# Supplementary Note: Paired Substitutions in a Minibinder Against an Xre Family Transcriptional Regulator

The target is an Xre family transcriptional regulator from Paenibacillaceae.

Target sequence: MIGAQLRKLRKKSGWTQEQLAAKLNVAKSTISQYENNINEPDLQMLVQMANLFNVSVDYLLGREMYDQAQAGKAEPNIRERLTEEETAYLDESLKLYRKWIAKRKES

Starting binder sequence: SMSPEELMEEIVKAVFEDDEERIRRLARALADKLKKIPVPEGNKPDQKVKDILGFLLNKDDEEQFEKTKEEVKEMARTGKINELLDFLKSLQ

Modelled complex:
């Protein structure tokens, strides 16, 4: 699911799986599992990845066609390509991510 | 279709035959089966199997792929692979 996006972002940054693992403080094998869709990152890890790559969680989940760093042109809204059920799930996940981010900044 | 244990046995065979395409096809098949079977976090054989599969499925890290093939061969030669096979059999 997010494995292809994670691999794309890692390669765009010029990092090996080992280097990405070090930046996220996980094992190289954990990155390999994420990229090959063997395991899925939890919400905390998703936030760490979004921060590391300076992209939105929406982009990391494949909900946007381009990263936020290129925001400034109208691009297709990826939500229009998802079912109502998929959109509702992703919207709830996004609410949790934003709530989690707010908590981390309070201290 | 093949059980998780049978798939791992075929992966080991493909590793000794140095059939890289078959290794990856079998690794994908086993990974897809394991994704459907929840295993409590911290299970060491489960973690080891998933680590092996992840490294075998990488297409752009040839050094790690070869290292992992050698690890699988060593596990088979020492009998340590049996721990993974027993775990996979238990998932039935």
């Amino acid at each position: 699911m997010i494995g292809a996006q994670l691999r794309k972002l890692r390669k765009k940054s010029g990092w090996t799986q080992e280097q990405l693992a070090a930046k996220l403080n996980v094992a190289k094998s954990t990155i390999s599992q994420y990229e090959n869709n063997i395991n899925e990152p939890d919400l905390q890890m998703l936030v760490q990845m979004a921060n590391l790559f300076n992209v939105s969680v929406d982009y990391l989940l494949g909900r946007e066609m381009y990263d936020q760093a290129q925001a400034g042109k109208a691009e297709p809204n990826i939500r229009e390509r998802l079912t109502e059920e998929e959109t509702a799930y992703l919207d709830e996940s996004l609410k949790l991510y934003r709530k989690w981010i707010a908590k981390r900044k309070e201290s | 279709s093949m059980s998780p244990e049978e798939l791992m046995e075929e992966i080991v065979k493909a590793v000794f035959e140095d059939d890289e395409e078959r290794i990856r096809r079998l690794a994908r098949a086993l990974a897809d089966k394991l994704k459907k079977i929840p295993v409590p976090e911290g299970n060491k054989p489960d973690q080891k199997v998933k680590d092996i599969l992840g490294f075998l499925l990488n297409k752009d890290d040839e050094e790690q792929f070869e290292k992992t093939k050698e690890e699988v061969k060593e596990m088979a030669r020492t009998g340590k692979i049996n721990e993974l096979l027993d775990f996979l059999k238990s998932l039935q």

All structures described here, and every gain, loss or neutral effect, are computed estimates and not measurements.

## P45K/F55Q

This variant changes two positions in the binder's helix 3, and it is predicted to be damaging, so the starting design remains the best so far. P45 has no steady contact with the target. F55 packs against target K28, S29 and S32, and its backbone hydrogen-bonds to S32. With both substitutions in place, the model no longer settles on a reliable arrangement, so no new contacts can be read. Glutamine lacks the aromatic ring of phenylalanine, which may contribute, but the two changes are not separated.

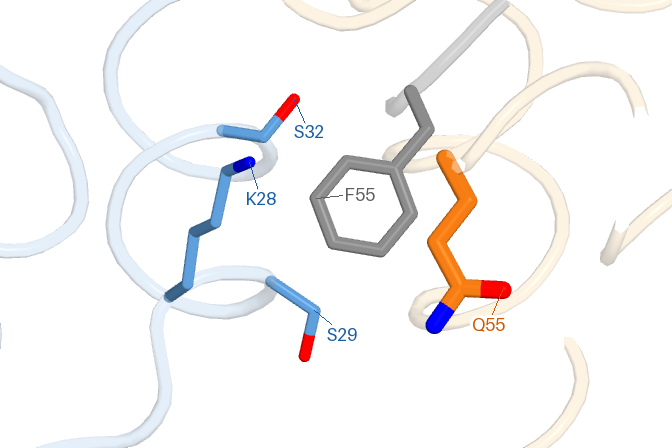
Close-up of F55Q, with the old side chain in gray, the new one in orange and target residues K28, S29 and S32 in blue. Here and below, any dashes link polar atoms that lie close in one sampled model; a bond that most other predictions lack is treated as absent in the text.

## K50E/L57G

Both positions lie in helix 3 of the binder. The pair is a predicted loss against the starting design, which is kept. K50 packs on target Q33 and I38, while L57 packs on target N36. The variant's placement on the target is too uncertain to show what replaces these contacts. K50E reverses a charge and L57G removes a hydrophobic side chain altogether. Either could plausibly weaken the modelled interface, and the result does not say which matters more.

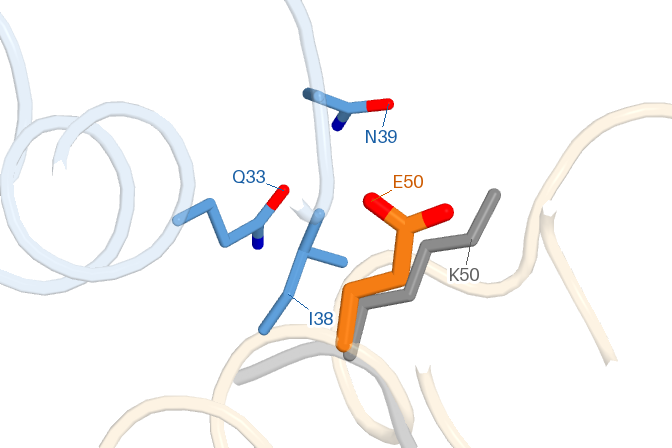
Close-up of K50E, laid onto the earlier design's pose, with target Q33, I38 and N39.

## A31G/D60W

One substitution is in helix 2 and the other in the loop between helices 3 and 4. Together they are predicted to be damaging, and the starting design carries on. A31 makes only slight contact with target I38. D60 does more, forming salt bridges with target R10 and K11 and packing on K11. The model gives no dependable pose for the variant. Tryptophan carries no negative charge to offer these two basic residues, a likely but unproven reason for the loss.

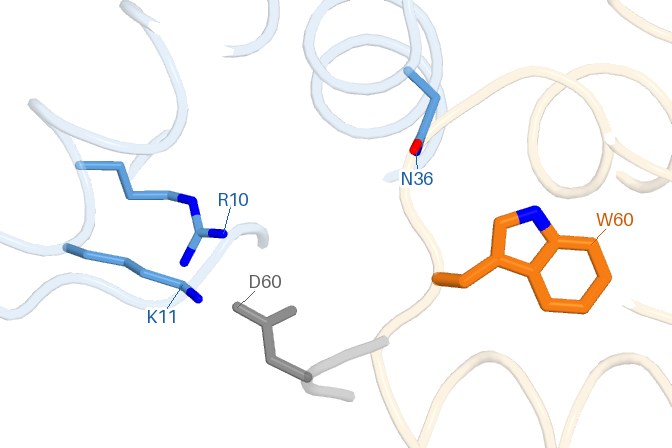
Close-up of D60W, laid onto the earlier design's pose, with target R10, K11 and N36.

## D51N/L53Q

In helix 3, D51N and L53Q together bring a predicted loss, and neither is carried forward. D51 hydrogen-bonds to target S29 and Q33 and also packs on S29. L53 only grazes target I38. The variant's interface cannot be modelled with any certainty. Asparagine is close to aspartate in size but has no charge, so the missing charge at position 51 is one possible cause. The contribution of L53Q remains open.

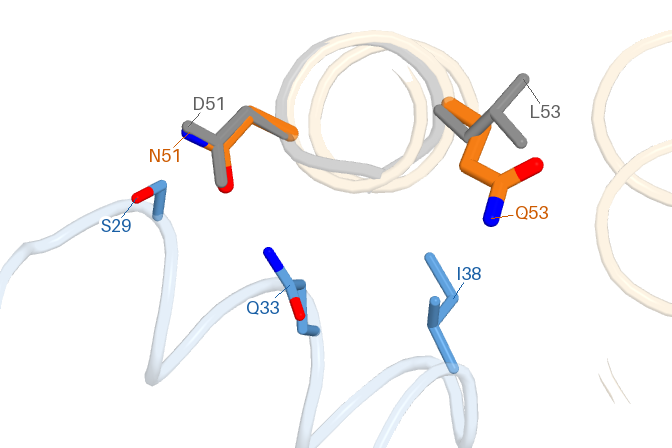
Close-up of D51N/L53Q, laid onto the earlier design's pose, with target S29, Q33 and I38.

## D51T/Q64K

This variant pairs a helix 3 substitution with one in helix 4, and the prediction is again a loss relative to the starting design, which stays in place. D51 makes its hydrogen bonds to target S29 and Q33, and Q64 hydrogen-bonds to and packs on target K28. Neither new side chain can be assigned contacts, because the predicted pose is unreliable. Threonine removes the negative charge at 51, and Q64K sets a positive charge near the positive K28. Both changes look unfavorable on charge, though their effects are not isolated.

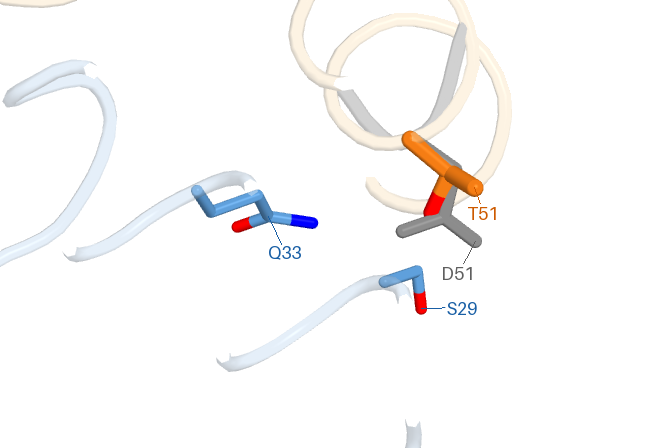
Close-up of D51T, laid onto the earlier design's pose, with target S29 and Q33.

## K50L/F55L

Two helix 3 residues become leucine here, and the variant is predicted to be damaging; the starting design is still the best so far. K50 packs on target Q33 and I38. F55 covers target K28, S29 and S32, with a backbone hydrogen bond to S32. What the leucines do instead is unclear, since the model does not place the variant consistently. K50L gives up a positive charge and F55L an aromatic ring, so hydrophobic character alone may not be enough at these positions.

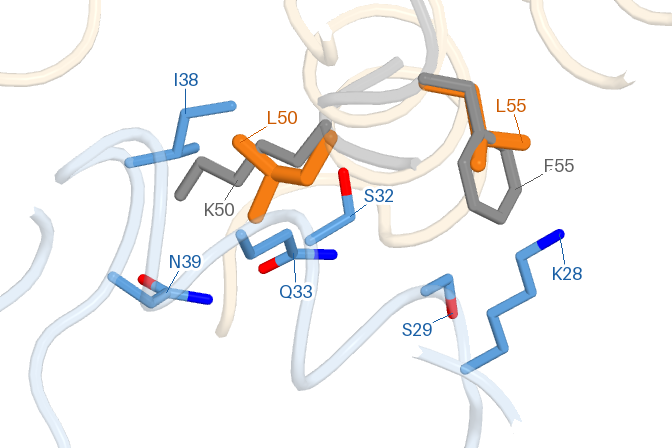
Close-up of F55L/K50L, laid onto the earlier design's pose, with target K28, S29, S32, Q33, I38 and N39.

## L53Y/F55D

These helix 3 substitutions give a predicted loss, and the starting design is retained. L53 has a marginal contact with target I38, whereas F55 packs on target K28, S29 and S32 and hydrogen-bonds to S32 through its backbone. No trustworthy contacts are available for Y53 or D55. Aspartate is smaller than phenylalanine, charged and not aromatic, so it probably cannot replace the packing at 55. Whether the larger tyrosine at 53 also matters cannot be told.

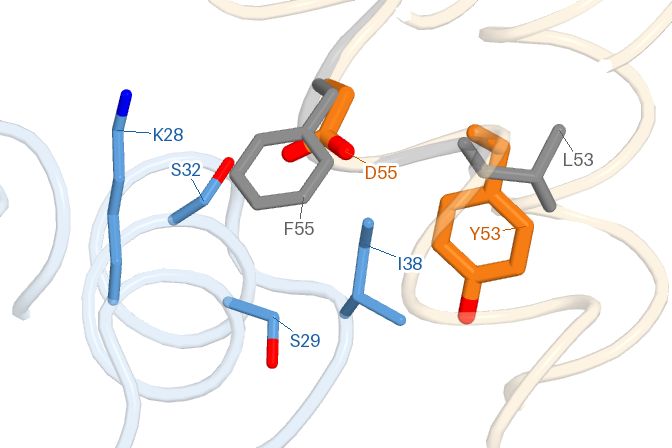
Close-up of F55D/L53Y, laid onto the earlier design's pose, with target K28, S29, S32 and I38.

## A31G/N58A

The variant combines a helix 2 substitution with one in the loop after helix 3. It is predicted to be damaging, leaving the starting design as the reference. A31 lightly touches target I38. N58 hydrogen-bonds to three target residues, Q17, S32 and N36. The variant has no well-defined modelled pose. Alanine's side chain cannot form hydrogen bonds, so N58A plausibly costs the design that polar network, while A31G may add to the loss.

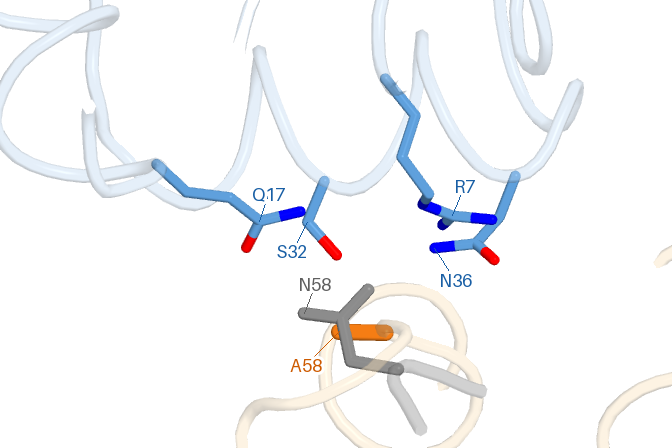
Close-up of N58A, laid onto the earlier design's pose, with target R7, Q17, S32 and N36.

## G54A/N58E

G54A lies near the end of helix 3 and N58E in the loop that follows. The pair is predicted to be advantageous, and this variant becomes the best design so far. The backbone of residue 54 keeps its hydrogen bond to target S32 but loses the one to N36, while the new alanine side chain packs on S32 and Q33. E58 retains the hydrogen bonds to target Q17, S32 and N36 and adds a salt bridge with R7, despite sitting close to the like-charged E35.

Some contacts disappear elsewhere: the F55 backbone hydrogen bond to S32, the D60 salt bridge with R10 and the packing of Q64 on K28. The new charge pairing with R7 is a reasonable explanation for the gain, but G54A could share in it.

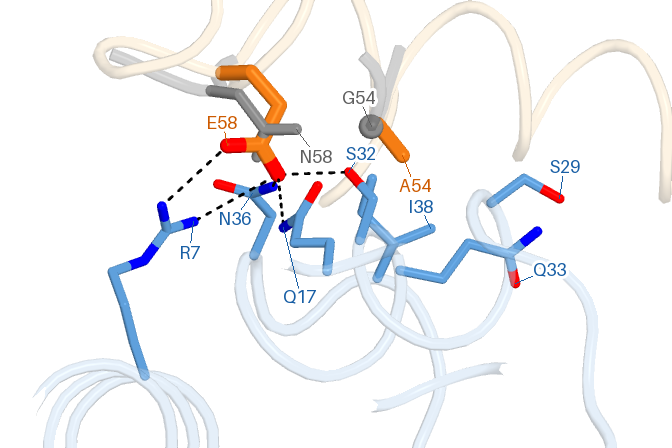
Close-up of N58E/G54A, with target R7, Q17, S29, S32, Q33, N36 and I38.

## Q47H/E58D

With one substitution in helix 3 and one in the following loop, this variant is predicted to be tolerated: it ranks about level with the best design so far, which is kept. Position 47 has only a faint contact with target Q33, as glutamine or as histidine. D58 reproduces the contacts of E58, including the salt bridge with target R7, the hydrogen bonds to Q17, S32 and N36, and the proximity to E35. The shared negative charge likely accounts for the similar result.

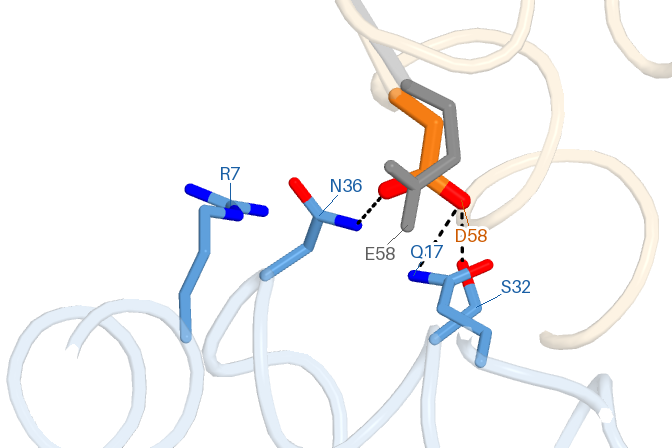
Close-up of E58D, with the old binder laid onto the new pose, and target R7, Q17, S32 and N36.

## L57E/E58G

These neighboring substitutions, at the end of helix 3 and the start of the loop, bring a large predicted loss. The G54A/N58E design therefore stays the best so far. In it, L57 packs on target N36 and I38, and E58 pairs with target R7 while hydrogen-bonding to Q17, S32 and N36. The variant cannot be placed reliably. L57E puts a charge where a hydrophobic side chain was, and glycine has no side chain with which to replace E58; both may contribute.

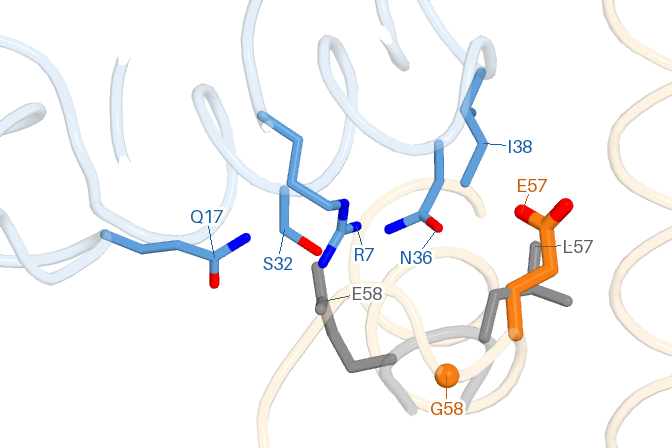
Close-up of E58G/L57E, laid onto the earlier design's pose, with target R7, Q17, S32, N36 and I38.

## L53Q/F55Y

Both substitutions are in helix 3, and the predicted effect is neutral, so the best design so far is unchanged. Q53 packs on target I38, which L53 barely reached. Y55 still packs on target S29 and S32 and gains a hydrogen bond to the backbone of S29, but no longer packs on K28. Elsewhere, the backbone of A54 gains a hydrogen bond to target N36, and K35 loses a salt bridge with target E40. Tyrosine keeps the aromatic ring, which may be why the pair is tolerated.

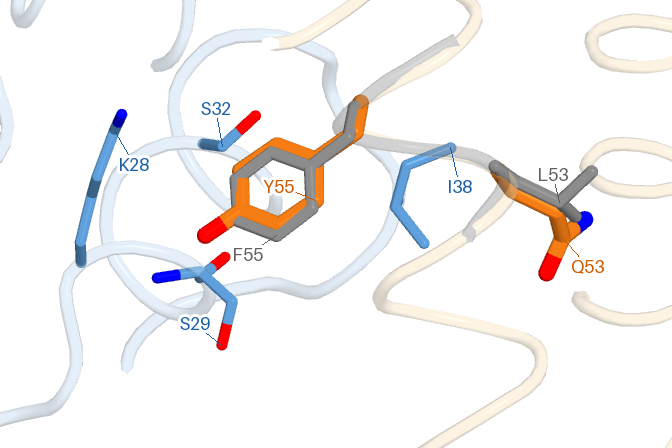
Close-up of F55Y/L53Q, with target K28, S29, S32 and I38.

## K35S/P40K

The first substitution is in helix 2 and the second in the loop after it. This variant is a predicted gain and becomes the best design so far. The contacts do not explain why. K35 hydrogen-bonds to the backbone of target N37, and it packs on and forms a salt bridge with target E40; S35 has only slight contact with N37 and I38. Position 40 has no steady target contact before or after. The pair must be credited as a whole.

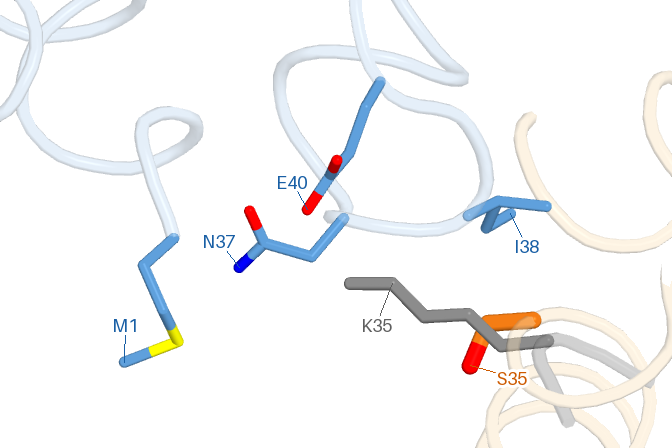
Close-up of K35S, with target M1, N37, I38 and E40.

## F55Y/E58N

For this pairing of a helix 3 substitution with a loop substitution, the prediction is a large loss, and the K35S/P40K design is kept. Y55 gains a hydrogen bond to the backbone of target S29 but packs only on S29, no longer on K28 or S32. N58 keeps the hydrogen bonds to target Q17, S32 and N36 but not the salt bridge with R7. Losing the negative charge at 58 is a plausible cause, especially as F55Y is tolerated alongside L53Q, but this variant does not isolate it.

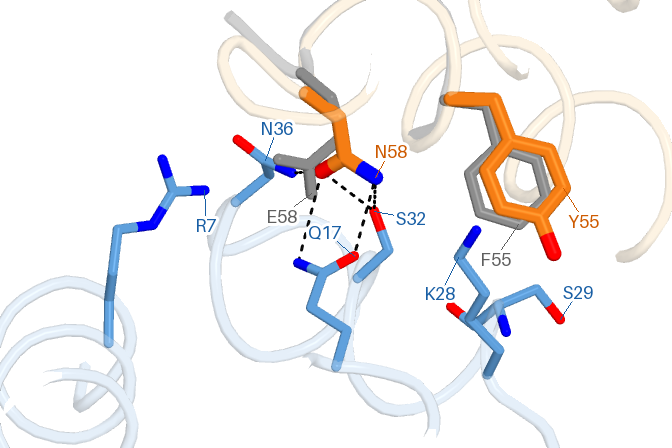
Close-up of E58N/F55Y, with target R7, Q17, K28, S29, S32 and N36.

## D51E/L53M

Two conservative helix 3 substitutions are together predicted to be strongly damaging, and neither is adopted. E51 still packs on target S29 but loses the hydrogen bonds that D51 makes to S29 and Q33. M53 touches target I38 as lightly as L53 does. Glutamate has the same charge as aspartate but is longer, so size may matter at 51 as well as charge. L53M cannot be excluded as a contributor.

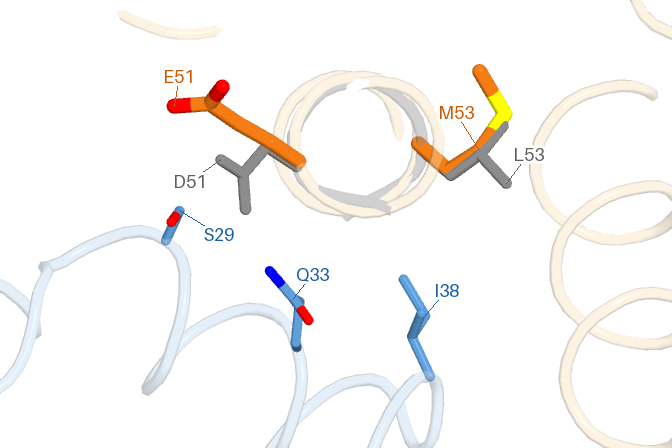
Close-up of D51E/L53M, with target S29, Q33 and I38.

## K50N/Q64G

Substituting K50 in helix 3 and Q64 in helix 4 leads to a large predicted loss, and the K35S/P40K design remains the reference. K50 packs on target Q33 and I38, and Q64 hydrogen-bonds to target K28. Contacts for the new residues cannot be read from so uncertain a model. Asparagine is shorter than lysine and uncharged, while glycine has no side chain to offer K28. Both are credible reasons, and the pair leaves them entangled.

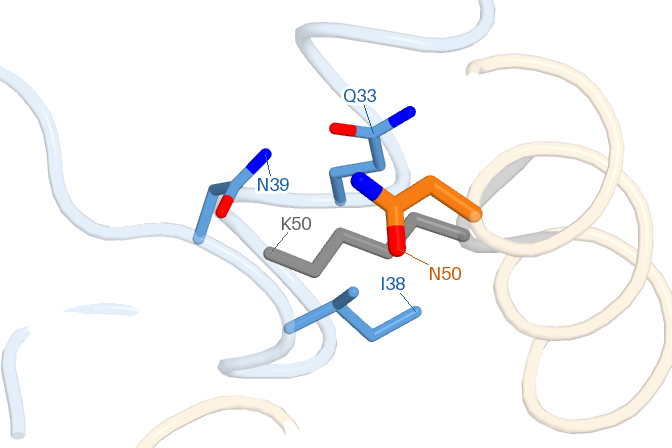
Close-up of K50N, with target Q33, I38 and N39.

## E5K/M75L

Here the substitutions fall in helix 1 and helix 4, and the pair is predicted to be advantageous. It is carried forward as the best design so far. Neither position has steady contact with the target, before or after, so the interface offers no explanation. An effect within the binder itself is possible, but nothing in the contacts tests that idea or separates the two changes.

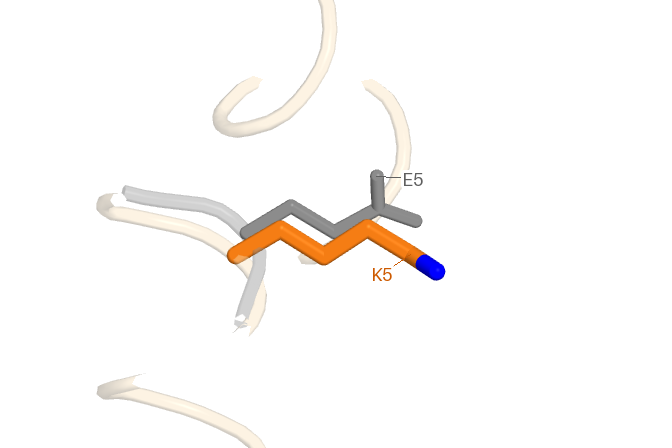
Close-up of E5K, with no target residue close enough to be drawn.

## D46Y/L53M

Both changes are in helix 3. The variant is a predicted loss, and the E5K/M75L design is retained. Position 46 has no steady target contact as aspartate or as tyrosine, and position 53 keeps the same marginal touch on target I38. The listed contacts therefore give no reason for the result, and the responsible substitution is unknown.

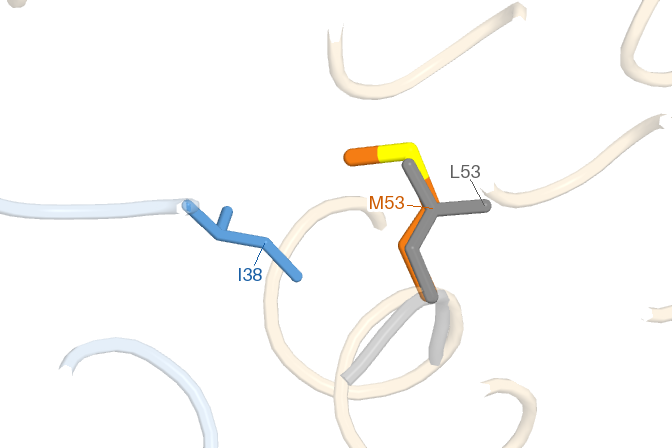
Close-up of L53M, with target I38.

## E9K/D51E

This variant joins a helix 1 substitution to one in helix 3 and is predicted to be damaging, so the best design so far does not change. Position 9 has no steady contact with the target in either form. E51 keeps its packing on target S29 but loses the hydrogen bonds to S29 and Q33. The longer side chain may fit this polar site less well, although E9K could also play a part.

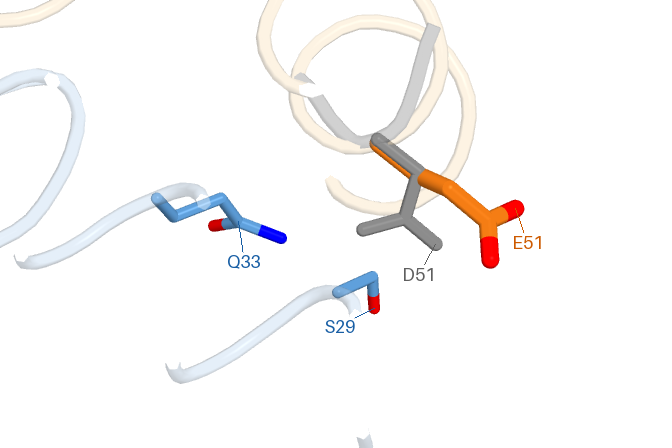
Close-up of D51E, with target S29 and Q33.

## Overall best design

The best design overall is the E5K/M75L variant, which also carries G54A/N58E and K35S/P40K. It represents a large predicted gain over the starting design.

Final binder sequence: SMSPKELMEEIVKAVFEDDEERIRRLARALADKLSKIPVKEGNKPDQKVKDILAFLLEKDDEEQFEKTKEEVKELARTGKINELLDFLKSLQ

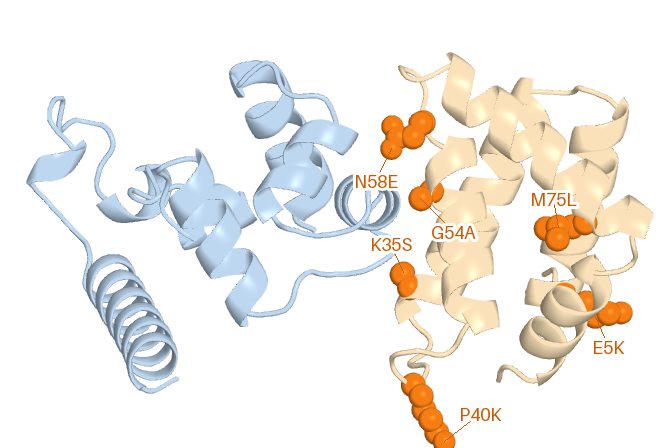
The whole final complex, with the target in pale blue, the binder in pale orange and the side chains that differ from the start as orange spheres.

## What this target wants from a binder

The predictions favor an interface built mainly from the binder's helix 3 and the loop after it, set against target residues 28 to 38 and the basic residues R7 and K11.

Position 51 favors aspartate, which hydrogen-bonds to target S29 and Q33. Asparagine, threonine and glutamate all appear in damaging pairs, suggesting that both charge and size count. Position 55 favors an aromatic residue over target S29 and S32. Glutamine, leucine and aspartate occur only in losing variants; tyrosine is tolerated in one pair but part of a large loss in another, so phenylalanine is the safer choice.

Position 58 favors an acid that can pair with target R7 while hydrogen-bonding to Q17, S32 and N36. Glutamate arrives in an advantageous pair and aspartate in a tolerated one, whereas alanine, glycine and asparagine accompany losses. Nearby, D60 and D61 form salt bridges with target K11 and K28. D60W belongs to a damaging pair, and D61 is untested.

Lysine at 50, leucine at 57 and glutamine at 64 are best kept on present evidence, since every substitution tried there falls in a losing pair. A positive charge at 64, facing target K28, looks especially doubtful. A small alanine at 54 is compatible with close packing on target S32 and Q33. Position 53 is less clear: glutamine is tolerated once, but methionine and tyrosine appear only in losses.

Finally, more contacts do not guarantee a better prediction. K35S/P40K is advantageous despite giving up contacts with target N37 and E40, and E5K/M75L helps without touching the target. Such positions deserve exploration, but in these pairs the individual contributions remain unresolved.